# Fitting a minibinder to a Streptomyces homeodomain-like protein

A proline, with its rigid, nonpolar ring, sits at the start of a helix in our target, a homeodomain-like domain-containing protein from Streptomyces. That helix and a nearby loop form the site for a 67-residue, three-helix binder.

Target sequence: MNTPMDRARLVTWIATGRAREAREGAGWTRVRVAETCGVTLRTVYRWENEARVPRGAAAGRYYALLDRWINGPEMLLTDEKGTER

Starting binder: SEEEIEELKNELRALPPAGEEGENPAEDEIIKRLVHVLLREALPPSVSDRDIAAIIARFFGEPPPPS

This is the structural model for those sequences.
């Protein structure tokens, strides 16, 4: 279920660098993202570093990961940087 | 602003559904405007609307806007 607003959010997260930050904060590699989204490592690199709107089912899976990391409970993030303890 | 976002959502509801292929130029134009609003809110004020438009054009595979 991929609404136009969700597509706009995804583009915004990629363009601001928030997508890469969320992946890094979760402790995920680009390889793991690629496996989860059913795409190549090259595609994940392009999503994070080149300006292209992800499309199709892979875009929906990528959005779902990012939405969970950005808007989900903090315990879902791999918080290896608990600096405010 | 949230008012701009709500207006754009209403415009989206007025459009016919995109169908199976999911490519609708009118829908894409509204999505571009939504991204513009979101980027303006997320980026520092030093980033101009023209710079934001150029970013969006790259994401949609379009030439950068003219001056």
């Amino acid at each position: 279920m991929n609404t136009p607003m969700d597509r706009a959010r995804l583009v915004t997260w990629i363009a601001t660098g928030r997508a890469r930050e969320a992946r890094e904060g979760a402790g995920w590699t680009r390889v793991r993202v690629a496996e989860t989204c059913g795409v190549t490592l090259r595609t994940v690199y392009r999503w994070e570093n080149e300006a292209r709107v992800p499309r199709g089912a892979a875009a929906g899976r990528y959005y779902a990961l990012l939405d969970r990391w950005i808007n989900g409970p903090e315990m879902l993030l791999t918080d290896e940087k608990g600096t405010e303890r | 602003s949230e008012e701009e976002i709500e207006e754009l959502k209403n415009e989206l509801r007025a459009l016919p559904p995109a169908g199976e292929e999911g490519e609708n130029p009118a829908e894409d134009e509204i999505i571009k405007r939504l991204v513009h609003v979101l980027l303006r809110e997320a980026l520092p004020p030093s980033v101009s609307d023209r710079d934001i438009a150029a970013i969006i054009a790259r994401f949609f595979g379009e030439p950068p806007p003219p001056s």

All structures and binding changes here come from computation, not from observation. Each mutant is made from, and compared with, the best design so far, called the template. Mutations always refer to the binder.

## Helices 2 and 3 against the target's helix and loop

The first mutant combines I55A and R58Y in helix 3, where Ile55 grazes the target's Ala15 and Arg58 rests on its Ala51. Would you expect the pair to destabilise the complex?

Prediction: yes, the complex is likely destabilised. Neither new residue keeps a steady hold on the target, and either loss could be responsible.

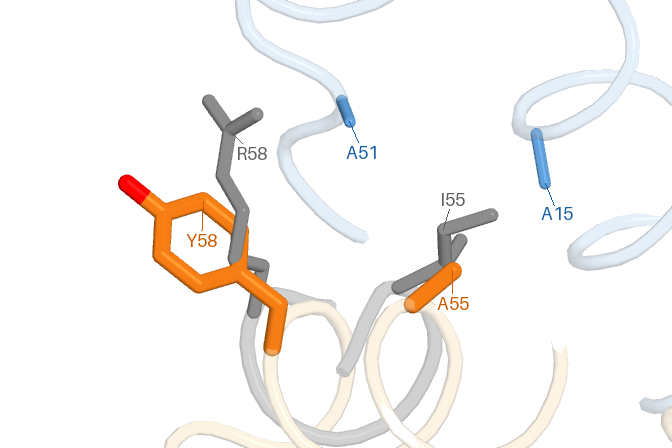
R58Y and I55A beside the target's Ala15 and Ala51, with old side chains gray, new ones orange and target residues blue. Only one of the repeated predictions is pictured each time, with dashes for its possible hydrogen bonds; the description keeps to bonds found in a majority of the models.

Leu38, in helix 2, lies across the target's Met5, Ala8, Arg9 and Thr12. Phe59, in helix 3, nestles among target residues Val11, Ile14, Ala15, Ala51, Arg52 and Val53. What is the binding consequence of L38D with F59Y?

Prediction: reduced binding. Asp38 reaches only Thr12, and Tyr59 loses Arg52. Both mutations bring polar groups to largely nonpolar surfaces, which probably makes them costlier to bury.

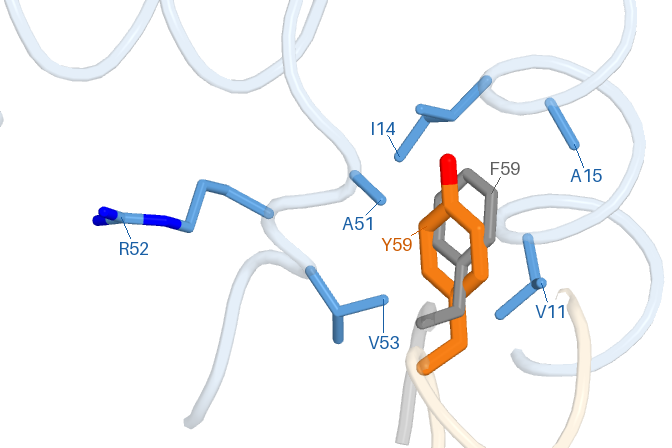
F59Y among the target's Val11, Ile14, Ala15 and Ala51 to Val53.

V35L alters a helix 2 valine touching the target's Ala8 and Val11, and F59L replaces the ring between the target's helix and loop. Does this mutant bind more tightly or more loosely than the template?

Prediction: more loosely. Leu35 trades Ala8 for Thr12, Leu59 loses Ile14 and Arg52, and the binder's Leu34 lets go of Met5 and Ala8. Leucine may fill the space at 59 less well than a flat ring, though the mutations are not separated.

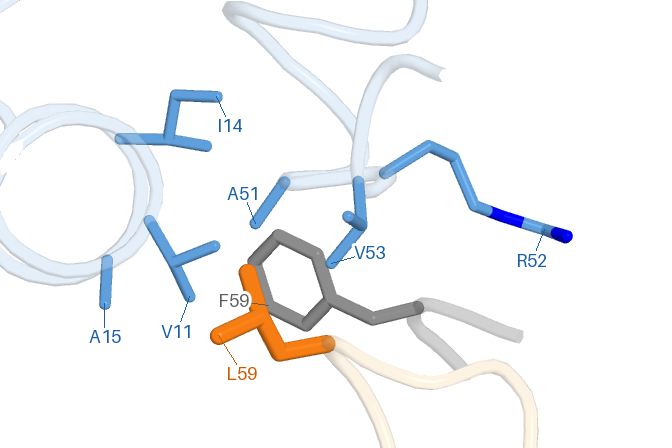
F59L among the target's Val11, Ile14, Ala15 and Ala51 to Val53.

## Around the target's Pro4 and Ala8

L12A shortens a helix 1 leucine resting on the target's Pro4, while V35I adds a carbon against its Ala8 and Val11. Is complex formation favoured or disfavoured?

Prediction: favoured, and this mutant becomes the template. Both positions keep their partners, and the binder's Leu34 now reaches Pro4. Isoleucine may fit more snugly while retaining valine's branching, but the gain belongs to the pair.

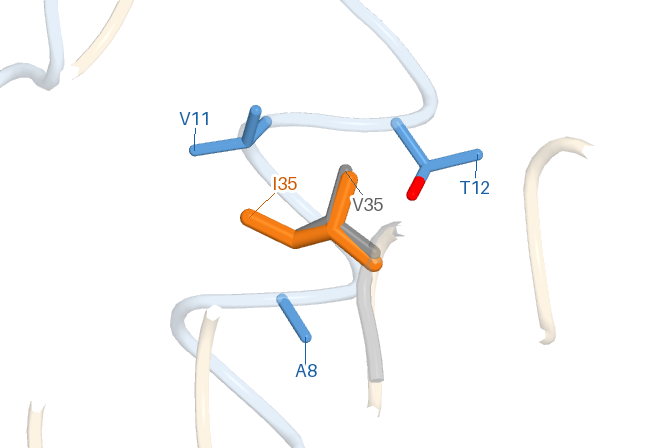
V35I beside the target's Ala8, Val11 and Thr12.

The binder's Ile5, in helix 1, touches the target's Met5, and Ile31, in helix 2, touches its Pro4, Arg7 and Ala8. Would a mutant with I5M and I31T bind less well than the template?

Prediction: no, it would bind better, so both mutations are carried forward. The new residues keep the same partners, and the binder's Ile30 joins in at Pro4. The smaller threonine might let helix 2 settle closer, although either mutation could supply the benefit.

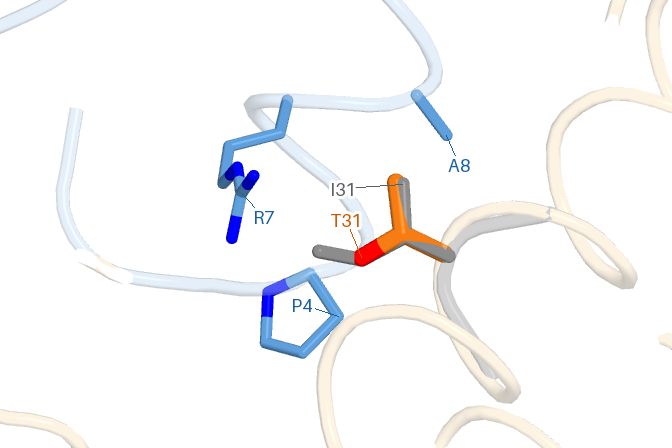
I31T beside the target's Pro4, Arg7 and Ala8.

## Phe59 and the length of helix 2

F59Y now appears alone, adding a hydroxyl to the ring that sits between the target's helix and loop. Would you expect it to destabilise the complex?

Prediction: yes, stability likely falls. Tyr59 again loses the target's Arg52 while keeping the other contacts. This isolated change suggests that the pocket accommodates a hydroxyl poorly.

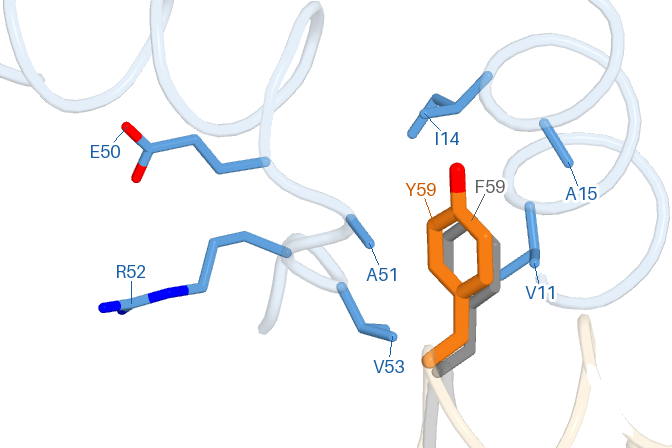
F59Y with the target's Val11, Ile14, Ala15 and Glu50 to Val53.

The binder's Ala12 touches the target's Pro4, and Leu39, in helix 2, touches its Thr12. What do A12V and L39P together mean for binding?

Prediction: greatly reduced binding. No reliable arrangement of the complex emerges. Proline lacks the backbone NH that helices depend on, making it a plausible culprit, but valine's part is unknown.

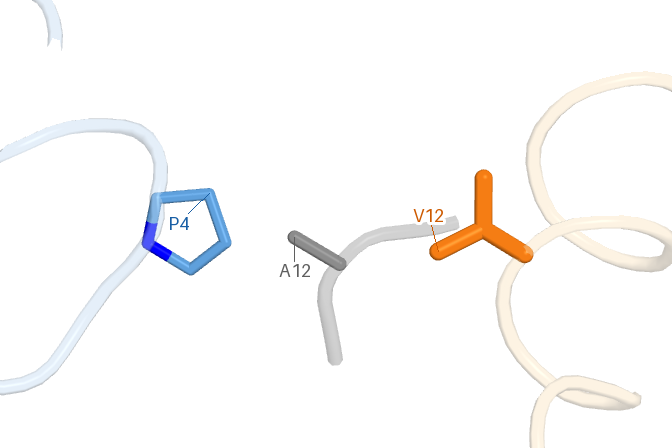
A12V beside the target's Pro4, with the mutant laid onto the earlier design's pose.

I30M changes a helix 2 residue lying on the target's Pro4, and L39G removes the side chain touching its Thr12. Is the mutant's hold tighter or looser than the template's?

Prediction: much looser. The binder adopts a different pose, with Met30 on Pro4 and Arg7, and Gly39 making no lasting contact. Glycine may cost both packing and helix stability, though methionine could also drive the move.

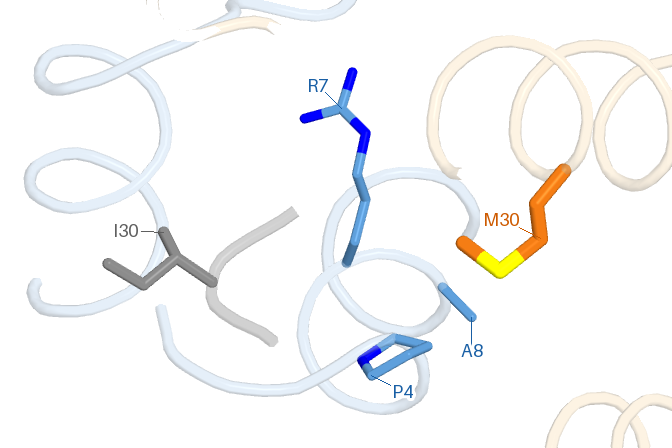
I30M near the target's Pro4, Arg7 and Ala8, with the old binder laid onto the new pose.

Ile35 sits against the target's Ala8 and Val11. Does I35F favour or disfavour complex formation?

Prediction: it strongly disfavours it. The binder can no longer be placed with confidence. A phenyl ring is probably too bulky where the two helices meet so closely.

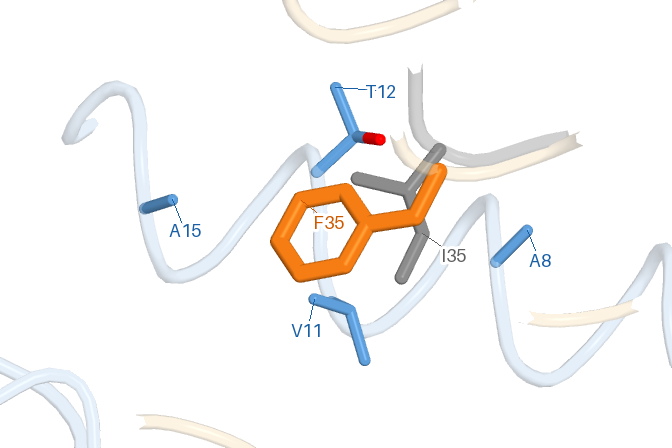
I35F beside the target's Ala8, Val11, Thr12 and Ala15.

Leu39 touches the target's Thr12, and in this template Phe60, in helix 3, leans on its Val53. Would L39M with F60R bind less well?

Prediction: yes, far less well. Met39 reaches Thr12 and Ala15, but Arg60 finds no steady partner. The binder shifts, gaining a hydrogen bond from Thr31 to the target's Arg7 while its Met5, Ala12 and Arg58 lose their contacts. Replacing a nonpolar ring with a charge may unseat helix 3, but Met39 could contribute.

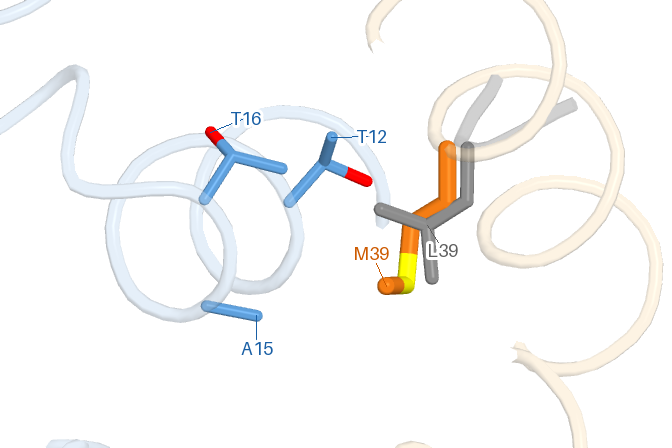
L39M beside the target's Thr12, Ala15 and Thr16.

## The interface and its surroundings

The binder's Arg50, in helix 3, has no regular contact with the target. Would you expect R50Y to destabilise the complex?

Prediction: no, the complex is likely stabilised, and Tyr50 enters the template. It makes no regular contact either, but a backbone hydrogen bond appears between the binder's Phe59 and the target's Val53. The effect seems indirect, and the contacts do not reveal how it arises.

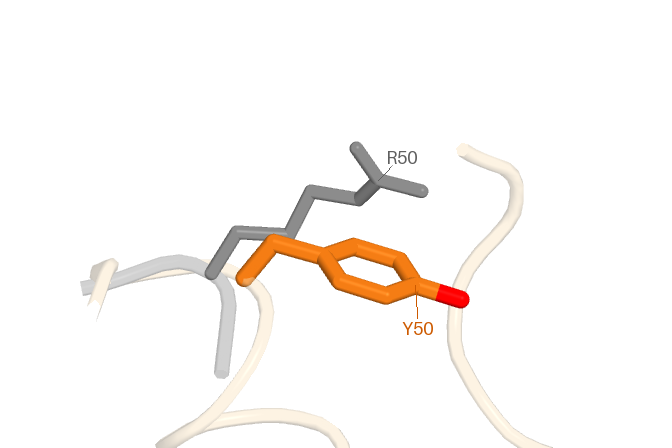
R50Y, with no target residue close enough to be drawn.

Glu3, in helix 1, does not engage the target, whereas Leu34, in helix 2, covers its Pro4 and Met5. How do E3A and L34M affect binding?

Prediction: binding is essentially unaltered, and the template stays. Ala3 remains uninvolved, Met34 adds Ala8, and the binder's Ile30 loses Pro4. One flexible nonpolar side chain apparently stands in for another.

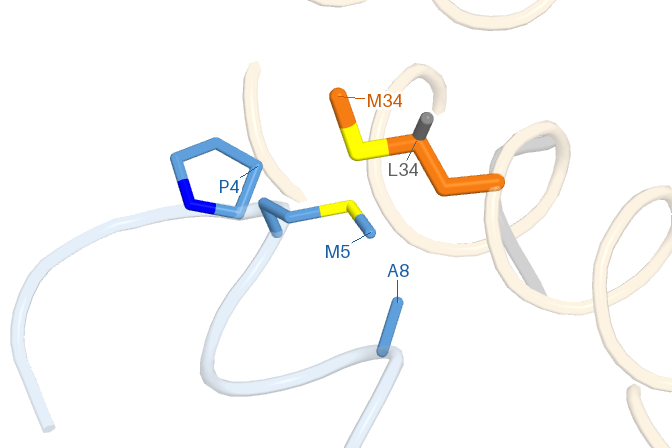
L34M beside the target's Pro4, Met5 and Ala8.

Ile30 and Leu34 both meet the target's Pro4, and Leu34 also meets its Met5. With I30V and L34N, does the binder hold on more tightly or more loosely?

Prediction: far more loosely. No trustworthy pose is found. Shortening one side chain and making the other polar probably strips this patch of its nonpolar cover.

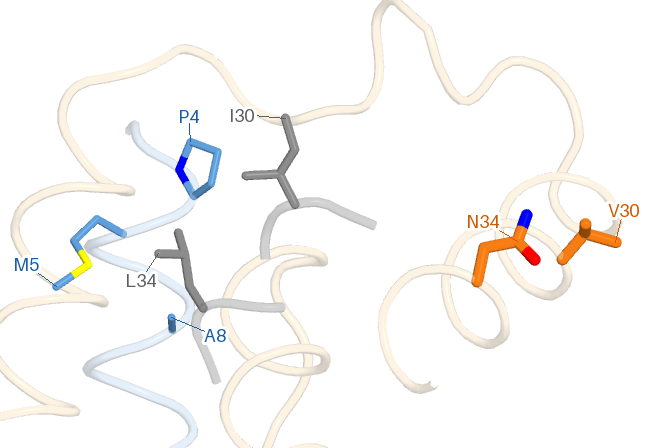
L34N and I30V near the target's Pro4, Met5 and Ala8, with the mutant laid onto the earlier design's pose.

Glu23, in a binder loop, only brushes the target's Arg55 in this template, while Phe60 rests on its Val53. Is complex formation favoured by E23M with F60L?

Prediction: no, it is strongly disfavoured. Neither new residue stays in contact, and the pose shifts. Phe59 loses Arg52 and its hydrogen bond to Val53, and the binder's Glu27 leaves Pro4. The ring at 60 may brace its neighbour, though losing Glu23's charge could matter too.

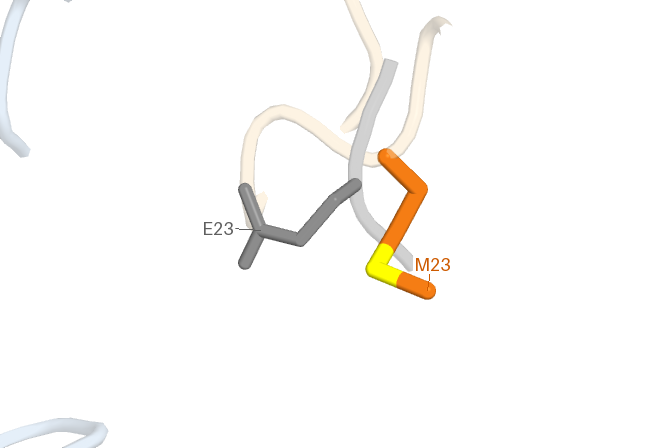
E23M, with the old binder laid onto the new pose and no target residue close enough to be drawn.

L38V shortens the leucine spanning the target's Met5, Ala8, Arg9 and Thr12, and F59N replaces the ring in the pocket between helix and loop. Would this mutant bind less well than the template?

Prediction: yes, much less well. In a shifted pose, Val38 keeps only Thr12, while Asn59 touches Val11 and hydrogen-bonds to Arg7. The binder's Arg58 leaves Ala51 and bonds to the backbone of the target's Glu50. These polar links apparently cannot repay the lost packing.

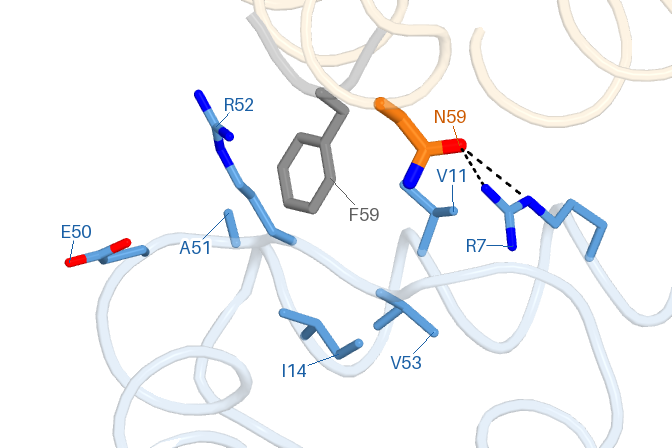
F59N with the target's Arg7, Val11, Ile14 and Glu50 to Val53.

Ser67 ends the binder chain and has no stable target contact. Would you expect S67Q to destabilise the complex?

Prediction: no, stability likely stays about the same, and the template is kept. Gln67 is equally unengaged, so this polar swap probably goes unnoticed at the interface.

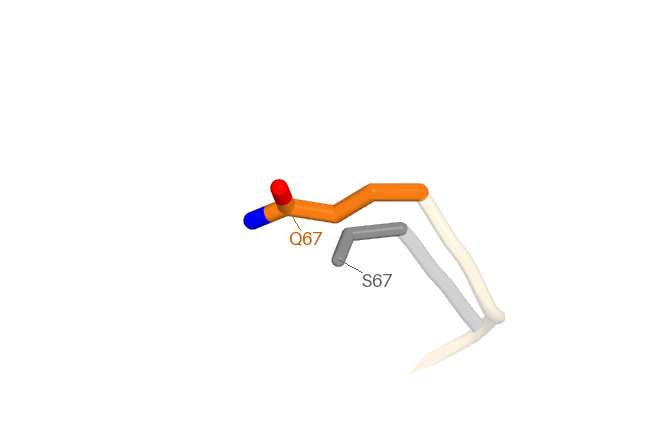
S67Q, with no target residue close enough to be drawn.

Arg13, in helix 1, has no steady target partner, while Ile35 touches the target's Ala8 and Val11. What is the binding consequence of R13D with I35A?

Prediction: reduced binding. Asp13 stays out of contact, and Ala35 keeps Ala8 but loses Val11. Alanine probably leaves a gap, although the charge reversal may also count.

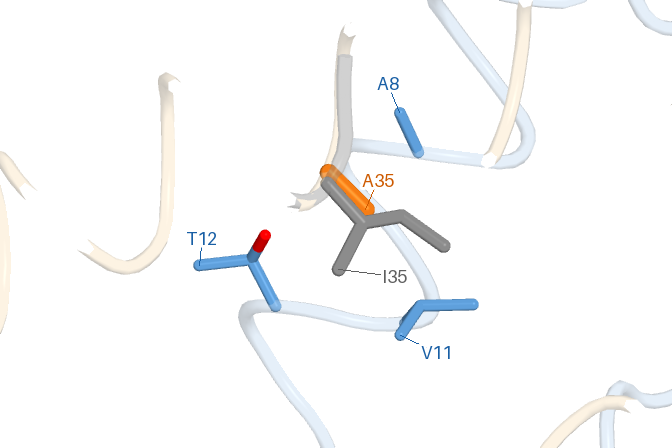
I35A beside the target's Ala8, Val11 and Thr12.

I30M and I35F change the isoleucines that meet the target's Pro4 and its Ala8 and Val11, respectively. Does this mutant bind more tightly or more loosely than the template?

Prediction: much more loosely. The pose is again uncertain. I35F does this on its own in an earlier template, so crowding at 35 could account for the result.

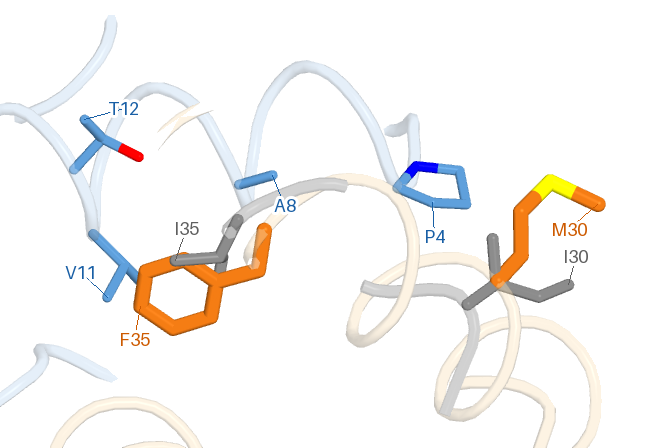
I35F and I30M near the target's Pro4, Ala8, Val11 and Thr12.

## The whole interface

The best design carries I5M, L12A, I31T, V35I and R50Y. It has a confidently modelled interface and is predicted to bind far better than the starting binder.

Final binder: SEEEMEELKNEARALPPAGEEGENPAEDEITKRLIHVLLREALPPSVSDYDIAAIIARFFGEPPPPS

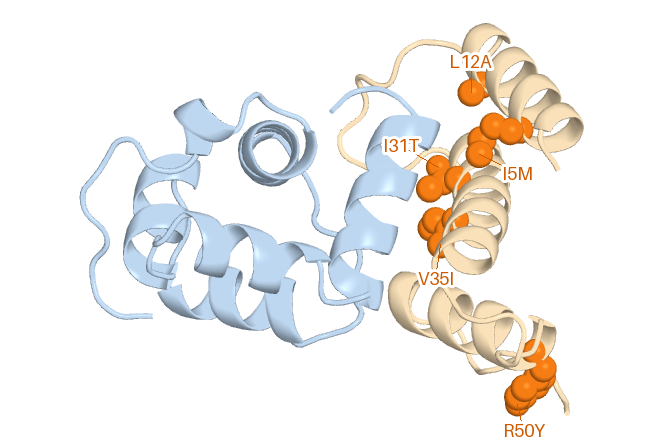
The final complex, with the target pale blue, the binder pale orange and side chains that differ from the start as orange spheres.

The predictions favour a nonpolar face on helix 2, laid along the target's helix from Pro4 to Thr12. Position 35 suits a medium, branched side chain such as isoleucine, with phenylalanine apparently too large and alanine probably too small. Position 34 accepts leucine or methionine. Ile30, Leu38 and Leu39 are best kept, although the evidence comes from paired mutations. Nearby, the binder's Met5, Ala12 and Thr31 cover the start of the target's helix, and Glu27 forms a salt bridge with the target's Arg7.

On helix 3, the predictions favour phenylalanine at 59, filling the pocket between the target's helix and loop, where even tyrosine does worse. Phe60 on the target's Val53 and Arg58 on its Ala51 appear to support it, and Tyr50 seems to help from a distance. Avoid polar side chains at 34, 38 and 59, proline or glycine at 39, and a bulky ring at 35.